A nanobody against an XRE family regulator from Sphingobacterium

The starting design was a nanobody of 117 residues, and the modelling could not seat it with confidence anywhere on its target, an XRE family transcriptional regulator from Sphingobacterium. Every structure and every shift in binding described here came from computation, and none from experiment.

Target sequence: MEKKKKSKDIDSDFLSIKSLFESGIIKSMRLLESQAPTNMAKALGLNYNSYLDKLQHPDKFTFRHIFKMANLCNLDADLIYELIKKQTKHL

Starting nanobody: EVQLVESGGGLVQPGGSLRLSCAASGGTLSDSVVGWFRQAPGKEREFVAAISFSDGKTAYADSVKGRFTISADNSKNTAYLQMNSLKPEDTAVYYCAKLGGYGSIDWGQGTLVTVSS

Here is the predicted structure of the unmutated complex.
């Protein structure tokens, strides 16, 4: 009866991130600083400051981070990759 | 092509409540994620809340958690945003958007919410 649910309901915590990518409103990874940043940092295995640094310099995310972020948000990883690519094409 | 129309905005005193509606035509929301966004004067558009029509999962911006509730009515093809304990900082034009694919969003005209004494 009382269903103990979900050992992790990460999709709900990250639905805002999914919305920003799928809507196309996101123009910079830095926007994620205000979208459950502590929870995402923890989910990626990063301390908070390291996560914020990567949001400011998105070329520092590994492919492992990108794929995990996409899975956590139930999001096409290409959407994350393409934004990072646009922000780092100066490299 | 799904078109979304926002309604329910208005002038309200601090501490008051409003309920916004986001009605869709030209297609169904039943497999979609709908998000509410807002844009205050001089600021960029920001996320407020979202709901998945397929499973009812929700998300909220930290600034509105505990005060705003998003809901969906599949039979009316409509999403709602119940806004309680409104503050002057909630003053903005509120927009809803259908999500779930690539490409640009067709933003509507929005609905103005003014919280002022």
């Amino acid at each position: 009866m009382e269903k103990k649910k979900k050992s992790k309901d990460i999709d709900s915590d990250f639905l805002s991130i999914k919305s920003l990518f799928e809507s196309g409103i996101i123009k910079s990874m830095r926007l994620l600083e205000s979208q459950a940043p502590t929870n995402m940092a923890k989910a990626l295995g990063l301390n908070y400051n390291s996560y914020l640094d990567k949001l400011q310099h998105p070329d520092k995310f590994t492919f492992r981070h990108i794929f995990k972020m996409a899975n956590l948000c139930n999001l096409d990883a290409d959407l994350i990759y393409e934004l990072i690519k646009k922000q780092t094409k100066h490299l | 092509e799904v078109q979304l129309v926002e309604s329910g905005g208005g002038l309200v005193q601090p501490g008051g409540s409003l309920r916004l509606s986001c009605a869709a035509s030209g297609g169904t929301l039943s497999d979609s994620v709908v998000g509410w966004f807002r844009q205050a004067p001089g600021k960029e558009r920001e996320f407020v809340a979202a709901i998945s029509f397929s499973d009812g999962k929700t998300a909220y911006a930290d600034s509105v958690k505990g005060r705003f509730t998003i809901s969906a009515d599949n039979s009316k093809n409509t999403a709602y945003l119940q806004m309680n304990s409104l503050k002057p900082e909630d003053t903005a034009v509120y927009y809803c958007a259908k999500l779930g694919g690539y490409g640009s969003i067709d933003w509507g005209q929005g609905t103005l919410v003014t919280v002022s004494s």

Residues were numbered sequentially along each chain, without an antibody numbering scheme. Each step mutated the parent sequence, meaning the best nanobody so far, and was compared with it.

Step 1. G101R replaced a CDR3 glycine that, with no settled pose, had no contacts to speak of. Computed binding went up, and this became the parent sequence. The nanobody now sat with Arg101 just reaching the target's Glu22 and Asp76. A positive charge plausibly suited those acidic neighbours, although the contacts were faint.

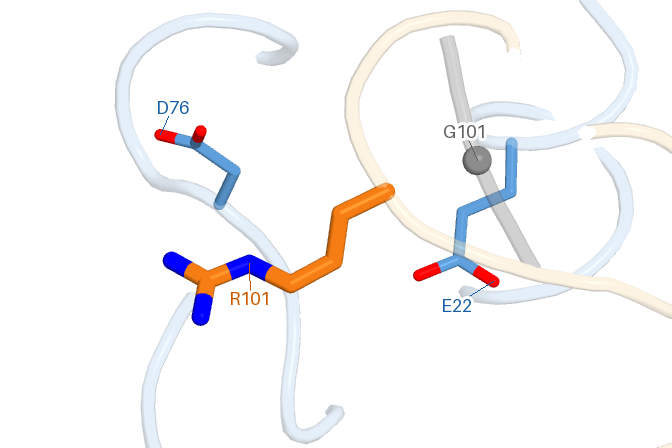
G101R near the target's Glu22 and Asp76, with the old side chain in gray, the new one in orange and target residues in blue. The close-ups each come from a single predicted structure, whose polar contacts are dashed; the description keeps to bonds found in a majority of the models.

Step 2. K57R exchanged a CDR2 lysine that rested against the target's Lys8, Asp11 and Ser12. The variant scored below the parent and was set aside. It had no reliable pose, so keeping the positive charge was apparently not enough in this background.

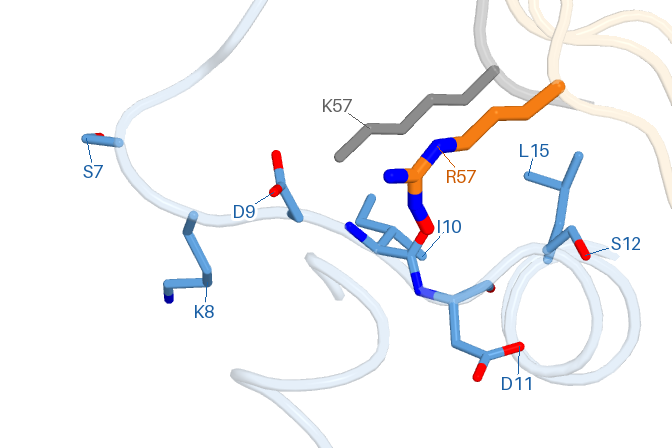
K57R beside target Lys8, Asp11 and Ser12.

Step 3. T58I+L99A+R101N+Y102A changed four residues. Thr58 had made a backbone hydrogen bond to the target's Ser12, Leu99 had leaned on Ser19 and Glu22, Arg101 had grazed Glu22 and Asp76, and Tyr102 had hydrogen-bonded to Asp76. Computed binding fell sharply, and the parent stayed. The pose became uncertain, perhaps because three CDR3 side chains shrank together, but no one mutation could be blamed.

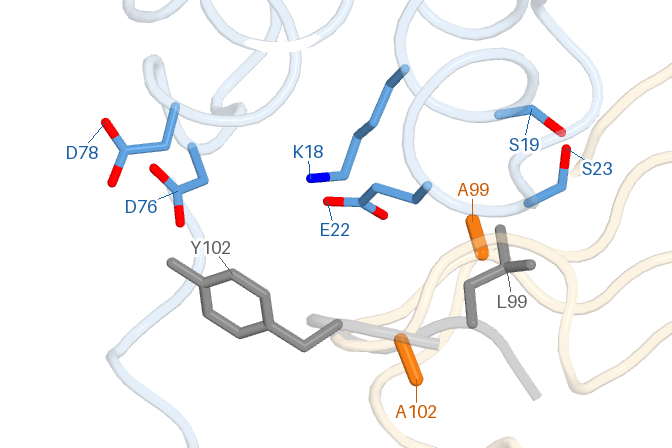
L99A and Y102A with target Ser19, Glu22 and Asp76.

Step 4. K57M put methionine in place of the lysine lying against the target's Lys8, Asp11 and Ser12. This was a much poorer predicted binder and was dropped. No dependable pose remained. Methionine offered similar reach without the charge, which may have mattered near Asp11.

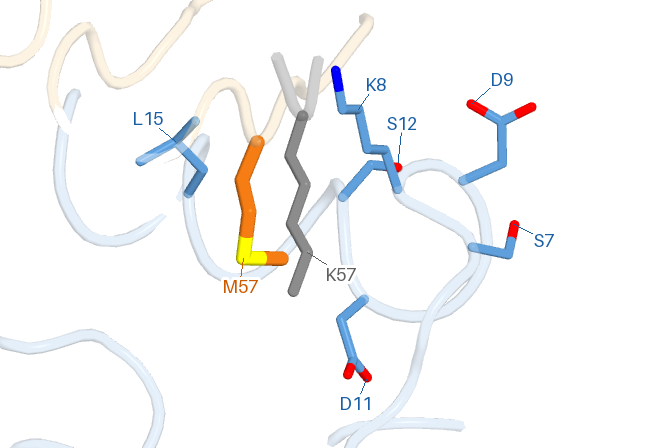
K57M near target Lys8, Asp11 and Ser12.

Step 5. K57I tried a branched hydrophobic side chain at that same lysine. It scored far below the parent, which was kept. Again the model found no firm placement, suggesting that this polar patch of the target had little to offer an oily group.

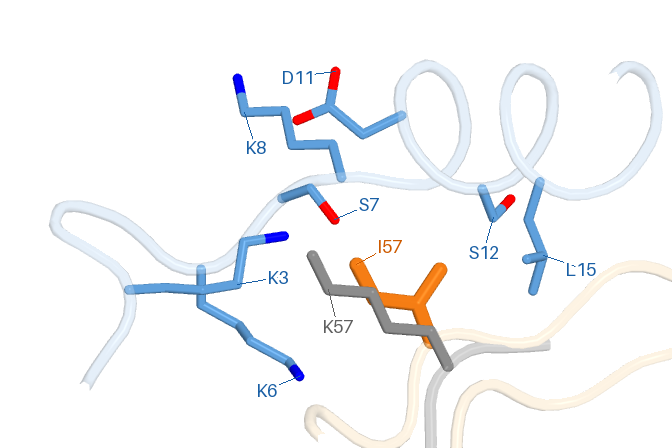
K57I alongside target Lys8, Asp11 and Ser12.

Step 6. A50P+S52D+K57R+G100R altered CDR2 and CDR3. Ala50 had brushed the target's Leu15 and Ser19, Ser52 had brushed Leu15, Lys57 had lain against Lys8, Asp11 and Ser12, and Gly100 had just reached Glu22. The combination was a better predicted binder, and all four mutations were carried forward. Pro50 packed against Leu15, Asp52 stayed peripheral, Arg57 hydrogen-bonded to the backbone of Asp11, and Arg100 made a backbone hydrogen bond to Glu22. Elsewhere Leu99 gained Lys18 and Arg101 gained Asn71 and Asn74, while Ala59 lost Leu15. Because K57R alone had lowered computed binding, the gain seemed to need at least one of its companions.

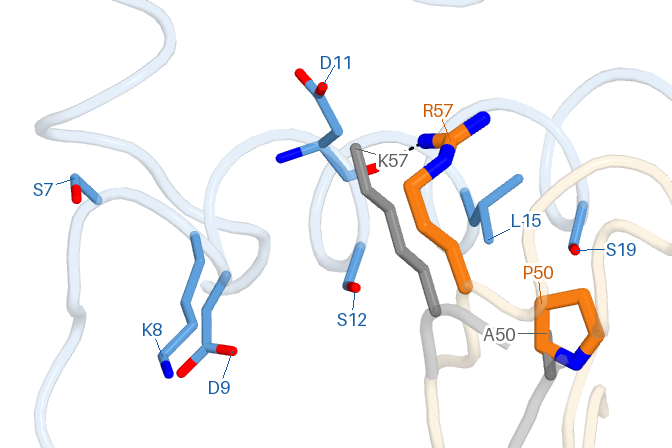
K57R and A50P with target Asp11, Leu15 and Ser19.

Step 7. R101F replaced an arginine that now hydrogen-bonded to the target's Asn71 and the backbone of Leu75, lay against Asn74 and Leu75, and paired backbone to backbone with Asp76. Computed binding went down steeply, so arginine stayed. The variant could not be placed reliably, probably because a phenyl ring could not supply the side-chain hydrogen bonds.

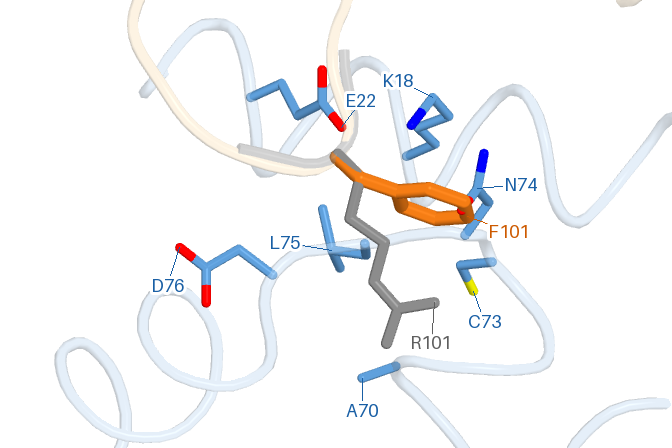
R101F laid onto the earlier design's pose, near target Asn74, Leu75 and Asp76.

Step 8. L99H+I105A changed two hydrophobic CDR3 residues. Leu99 had rested on the target's Lys18, Ser19 and Glu22, and Ile105 on Glu22 and Ser23. The pair scored above the parent and replaced it. His99 hydrogen-bonded to Ser19 and packed against Ser19, Glu22 and Ser23, while Ala105 made only light contact. Pro50 gained Ser19 and the framework's Trp107 gained Ile25, although Arg100 lost its bond to Glu22 and Arg101 lost its bond to Asn71 and its packing on Asn74. Histidine may have suited the serine-rich helix, and alanine may have let Trp107 approach, but the two were not tested separately.

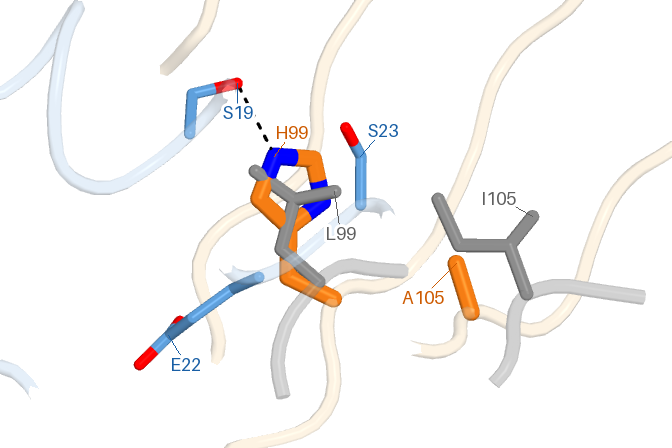
L99H and I105A at target Ser19, Glu22 and Ser23, with the old binder laid onto the new pose.

Step 9. H99R substituted the histidine that bonded to the target's Ser19 and touched Glu22 and Ser23. The result was a far poorer predicted binder, and histidine was retained. No convincing pose emerged. Despite the nearby Glu22, arginine may have been too long for a site that had accepted leucine and histidine.

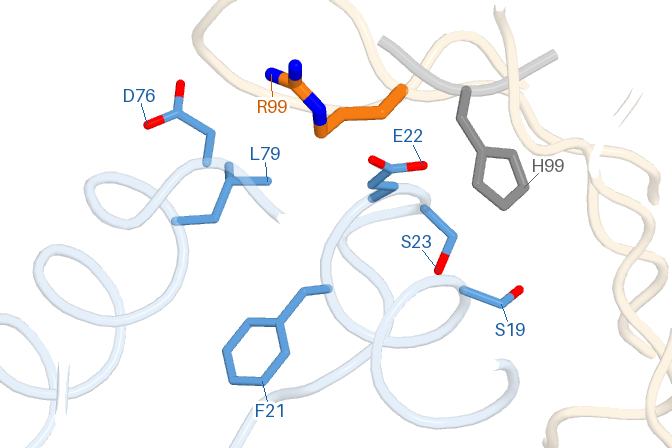
H99R among target Ser19, Glu22 and Ser23.

Step 10. H99D+Y102F+G103E+S104D rewrote much of CDR3. His99 had bonded to the target's Ser19, Tyr102 had skimmed Asp76 and Leu79, Gly103 had skimmed Phe21 through Gly24 and Leu79, and Ser104 had paired its backbone with that of Glu22. Computed binding dropped a long way, and none of these was kept. The pose was in doubt, possibly because three new negative charges approached Glu22 and Asp76.

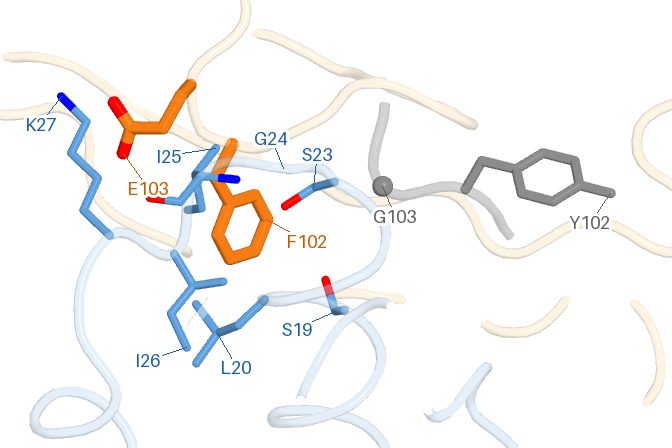
Y102F and G103E laid onto the earlier design's pose, near target Ser23, Gly24 and Ile25.

Step 11. Y102N shortened the tyrosine that lightly touched the target's Asp76 and Leu79. Computed binding rose, making this the new parent sequence. Asn102 itself only grazed Leu79, but Arg101 gained a hydrogen bond to the backbone of Leu75, and Trp107 gained Ser23 as His99 lost it. Removing a bulky, little-used ring may have helped its neighbours settle.

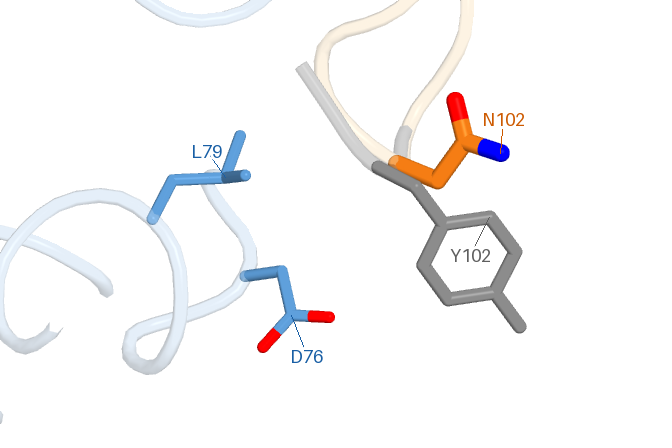
Y102N beside target Asp76 and Leu79.

Step 12. R101G+G103L removed one side chain and added another. Arg101 had bonded to the backbone of the target's Asn74 and Leu75 and packed against Leu75 and Asp76, despite the like charge of Lys18 nearby. Gly103 had skimmed Phe21 through Gly24 and Leu79. The variant scored far below the parent and was discarded. It lacked a trustworthy pose, which could have reflected lost hydrogen bonds, crowding by leucine, or both.

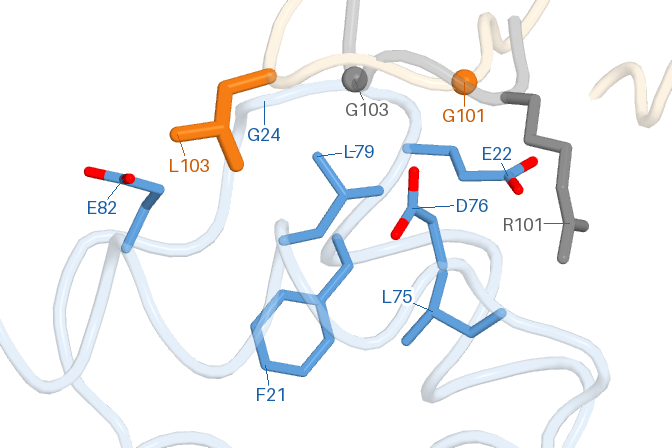
R101G and G103L near target Glu22, Leu75, Asp76 and Leu79.

Step 13. T58I+R100H+R101Y+S104L changed Arg101, with its hold on the target's Asn74 to Asp76, and three marginal residues: Thr58 near Leu15, and Arg100 and Ser104 near Glu22. This was a much poorer predicted binder, leaving the parent in place. All four new side chains made only glancing contacts, and Ala59 lost Ser16. The missing arginine bonds were the likeliest cause, though the other mutations may have contributed.

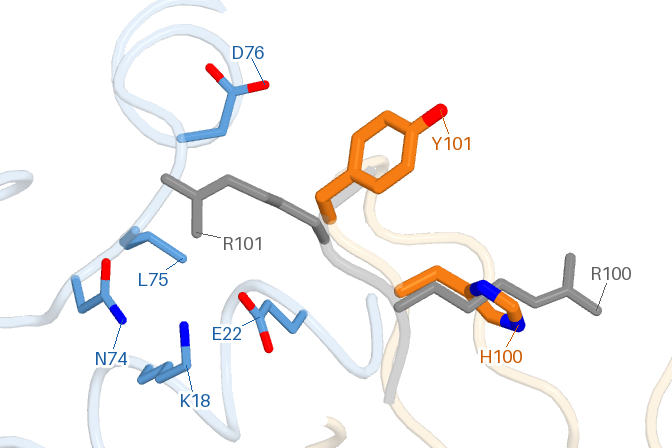
R101Y and R100H with target Glu22, Asn74, Leu75 and Asp76.

Step 14. H99D, now on its own, replaced the histidine that bonded to the target's Ser19 and packed against Glu22. Computed binding went down heavily, and the mutation was rejected. The model gave no secure pose. Aspartate probably offered less packing surface while putting a negative charge next to Glu22.

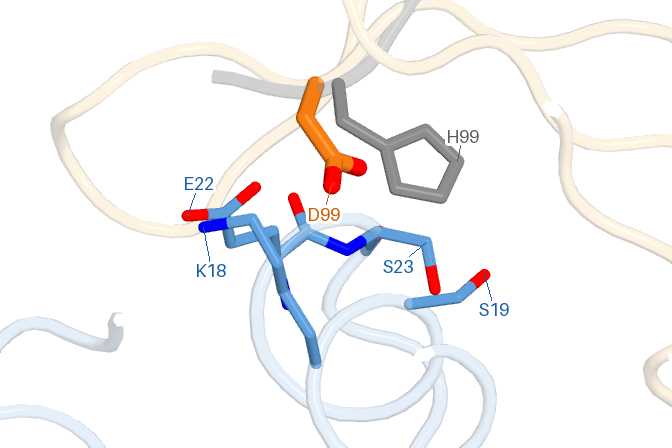
H99D laid onto the earlier design's pose, at target Ser19 and Glu22.

Step 15. R101G by itself removed the side chain that reached the backbone of the target's Asn74 and Leu75. It scored far below the parent, which stood. Gly101 merely brushed Glu22 and Leu79, and Trp107 lost Ser23, although Ser104 gained a backbone bond with Glu22. This isolated the arginine's contribution and suggested that its hold on the target loop outweighed any repulsion from Lys18.

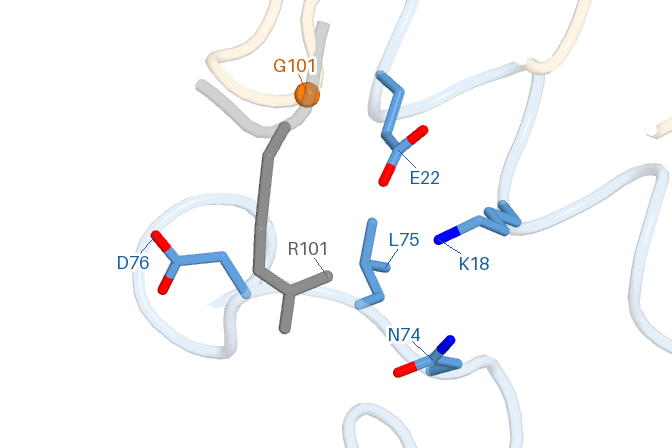
R101G near target Glu22, Asn74, Leu75 and Asp76.

Step 16. A59V enlarged a CDR2 alanine that sat against the target's Ser16. The variant was a poorer predicted binder and was not kept. Val59 packed against both Leu15 and Ser16, so lost contact did not explain the decline. The branched side chain may have been a tight fit.

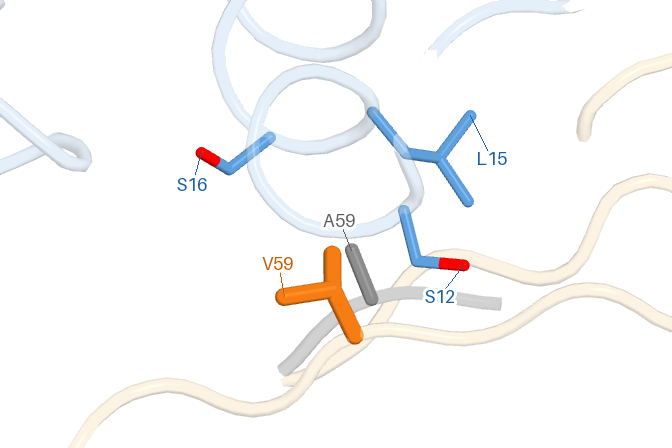
A59V beside target Ser12, Leu15 and Ser16.

Step 17. G103P replaced the glycine that passed lightly over the target's Phe21 through Gly24 and Leu79. Computed binding fell a great deal, so glycine remained. As with the variants carrying glutamate or leucine here, the pose was unresolved. The loop may have needed glycine's small size or backbone freedom.

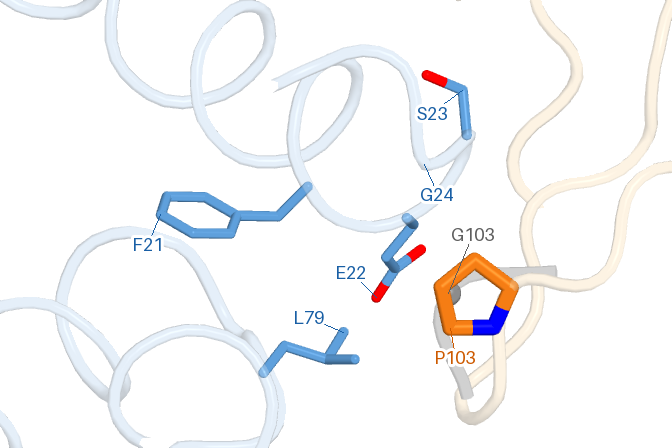
G103P near target Phe21, Glu22, Ser23, Gly24 and Leu79.

Step 18. D55S neutralised a CDR2 aspartate that only just reached the target's Lys8. The variant scored about level with the parent, which was retained. Ser55 made no steady contact with the target, so that charge pairing had apparently contributed little.

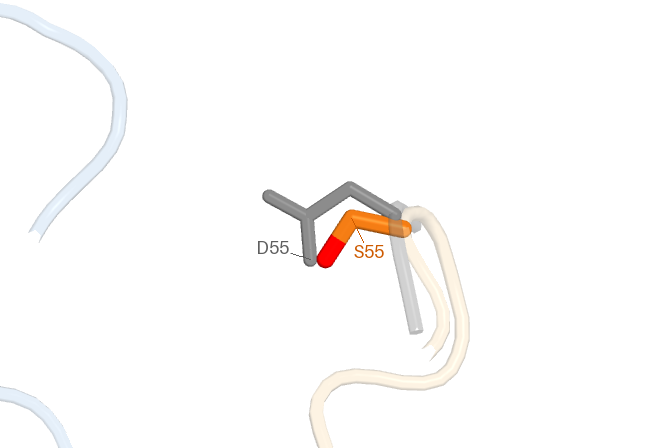
D55S, with no target residue close enough to be drawn.

Step 19. R57M+T58V+R101T+S104G changed Arg57, which grazed the target's Lys8 and Leu15, Thr58, which grazed Leu15, Arg101, which held Asn74 to Asp76, and Ser104, which grazed Glu22. Computed binding went down sharply, and the parent was kept. The pose shifted. Met57 packed against Asp11 and Leu15 and Gly104 made a backbone bond with Glu22, while Val58 and Thr101 touched the target only lightly. These new contacts presumably could not make up for losing Arg101.

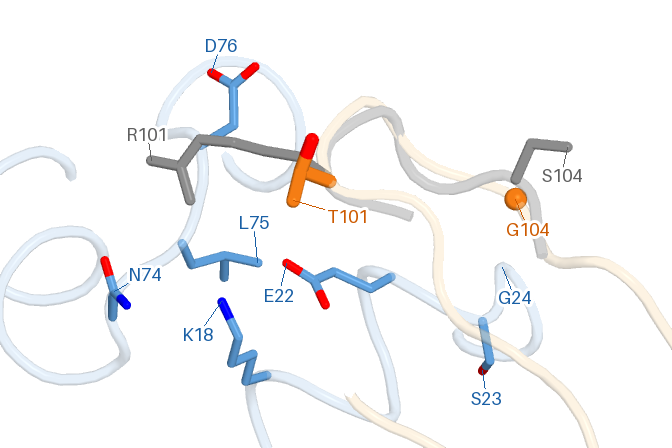
R101T and S104G with target Glu22, Asn74, Leu75 and Asp76.

The best design overall came from step 11 and carried A50P+S52D+K57R+L99H+G100R+G101R+Y102N+I105A. It was a far better predicted binder than the start, with a confidently modelled interface.

Final nanobody: EVQLVESGGGLVQPGGSLRLSCAASGGTLSDSVVGWFRQAPGKEREFVAPIDFSDGRTAYADSVKGRFTISADNSKNTAYLQMNSLKPEDTAVYYCAKHRRNGSADWGQGTLVTVSS

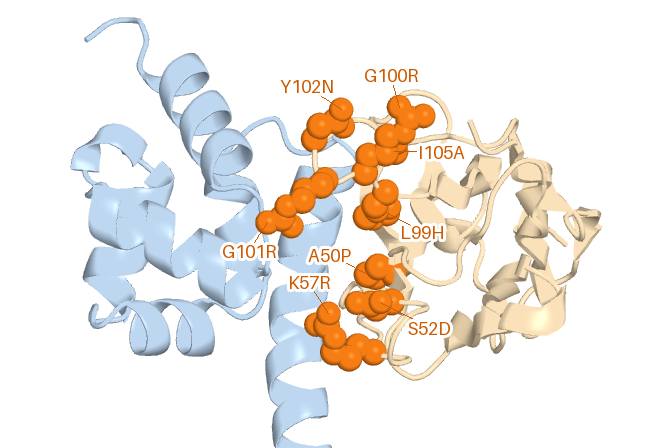
The final complex, with the target in pale blue, the nanobody in pale orange and side chains that differ from the start as orange spheres.

For this target, the predictions favored a binder that covered the helix from Leu15 to Ser23 and reached the loop at Asn74 to Asp76. Compact nanobody residues lined the helix: Val33 on Leu15 and Lys18, Pro50 on Leu15 and Ser19, and Ala59 on Ser16. Framework aromatics, never mutated, added packing, with Phe47 on Ser16 and Leu20, and Phe37 and Trp107 on Ser23 and Ile25.

In CDR3, the predictions favored arginine at 101 to donate hydrogen bonds to the target's loop backbone, and a medium-sized side chain at 99, with histidine able to bond to Ser19. Asparagine was preferred to tyrosine at 102, glycine was best left at 103, and alanine served at 105. The changes to avoid were any of the tested replacements for Arg101, arginine or aspartate at 99, proline at 103, extra bulk at 59 and, at least in the early background, hydrophobic residues at 57.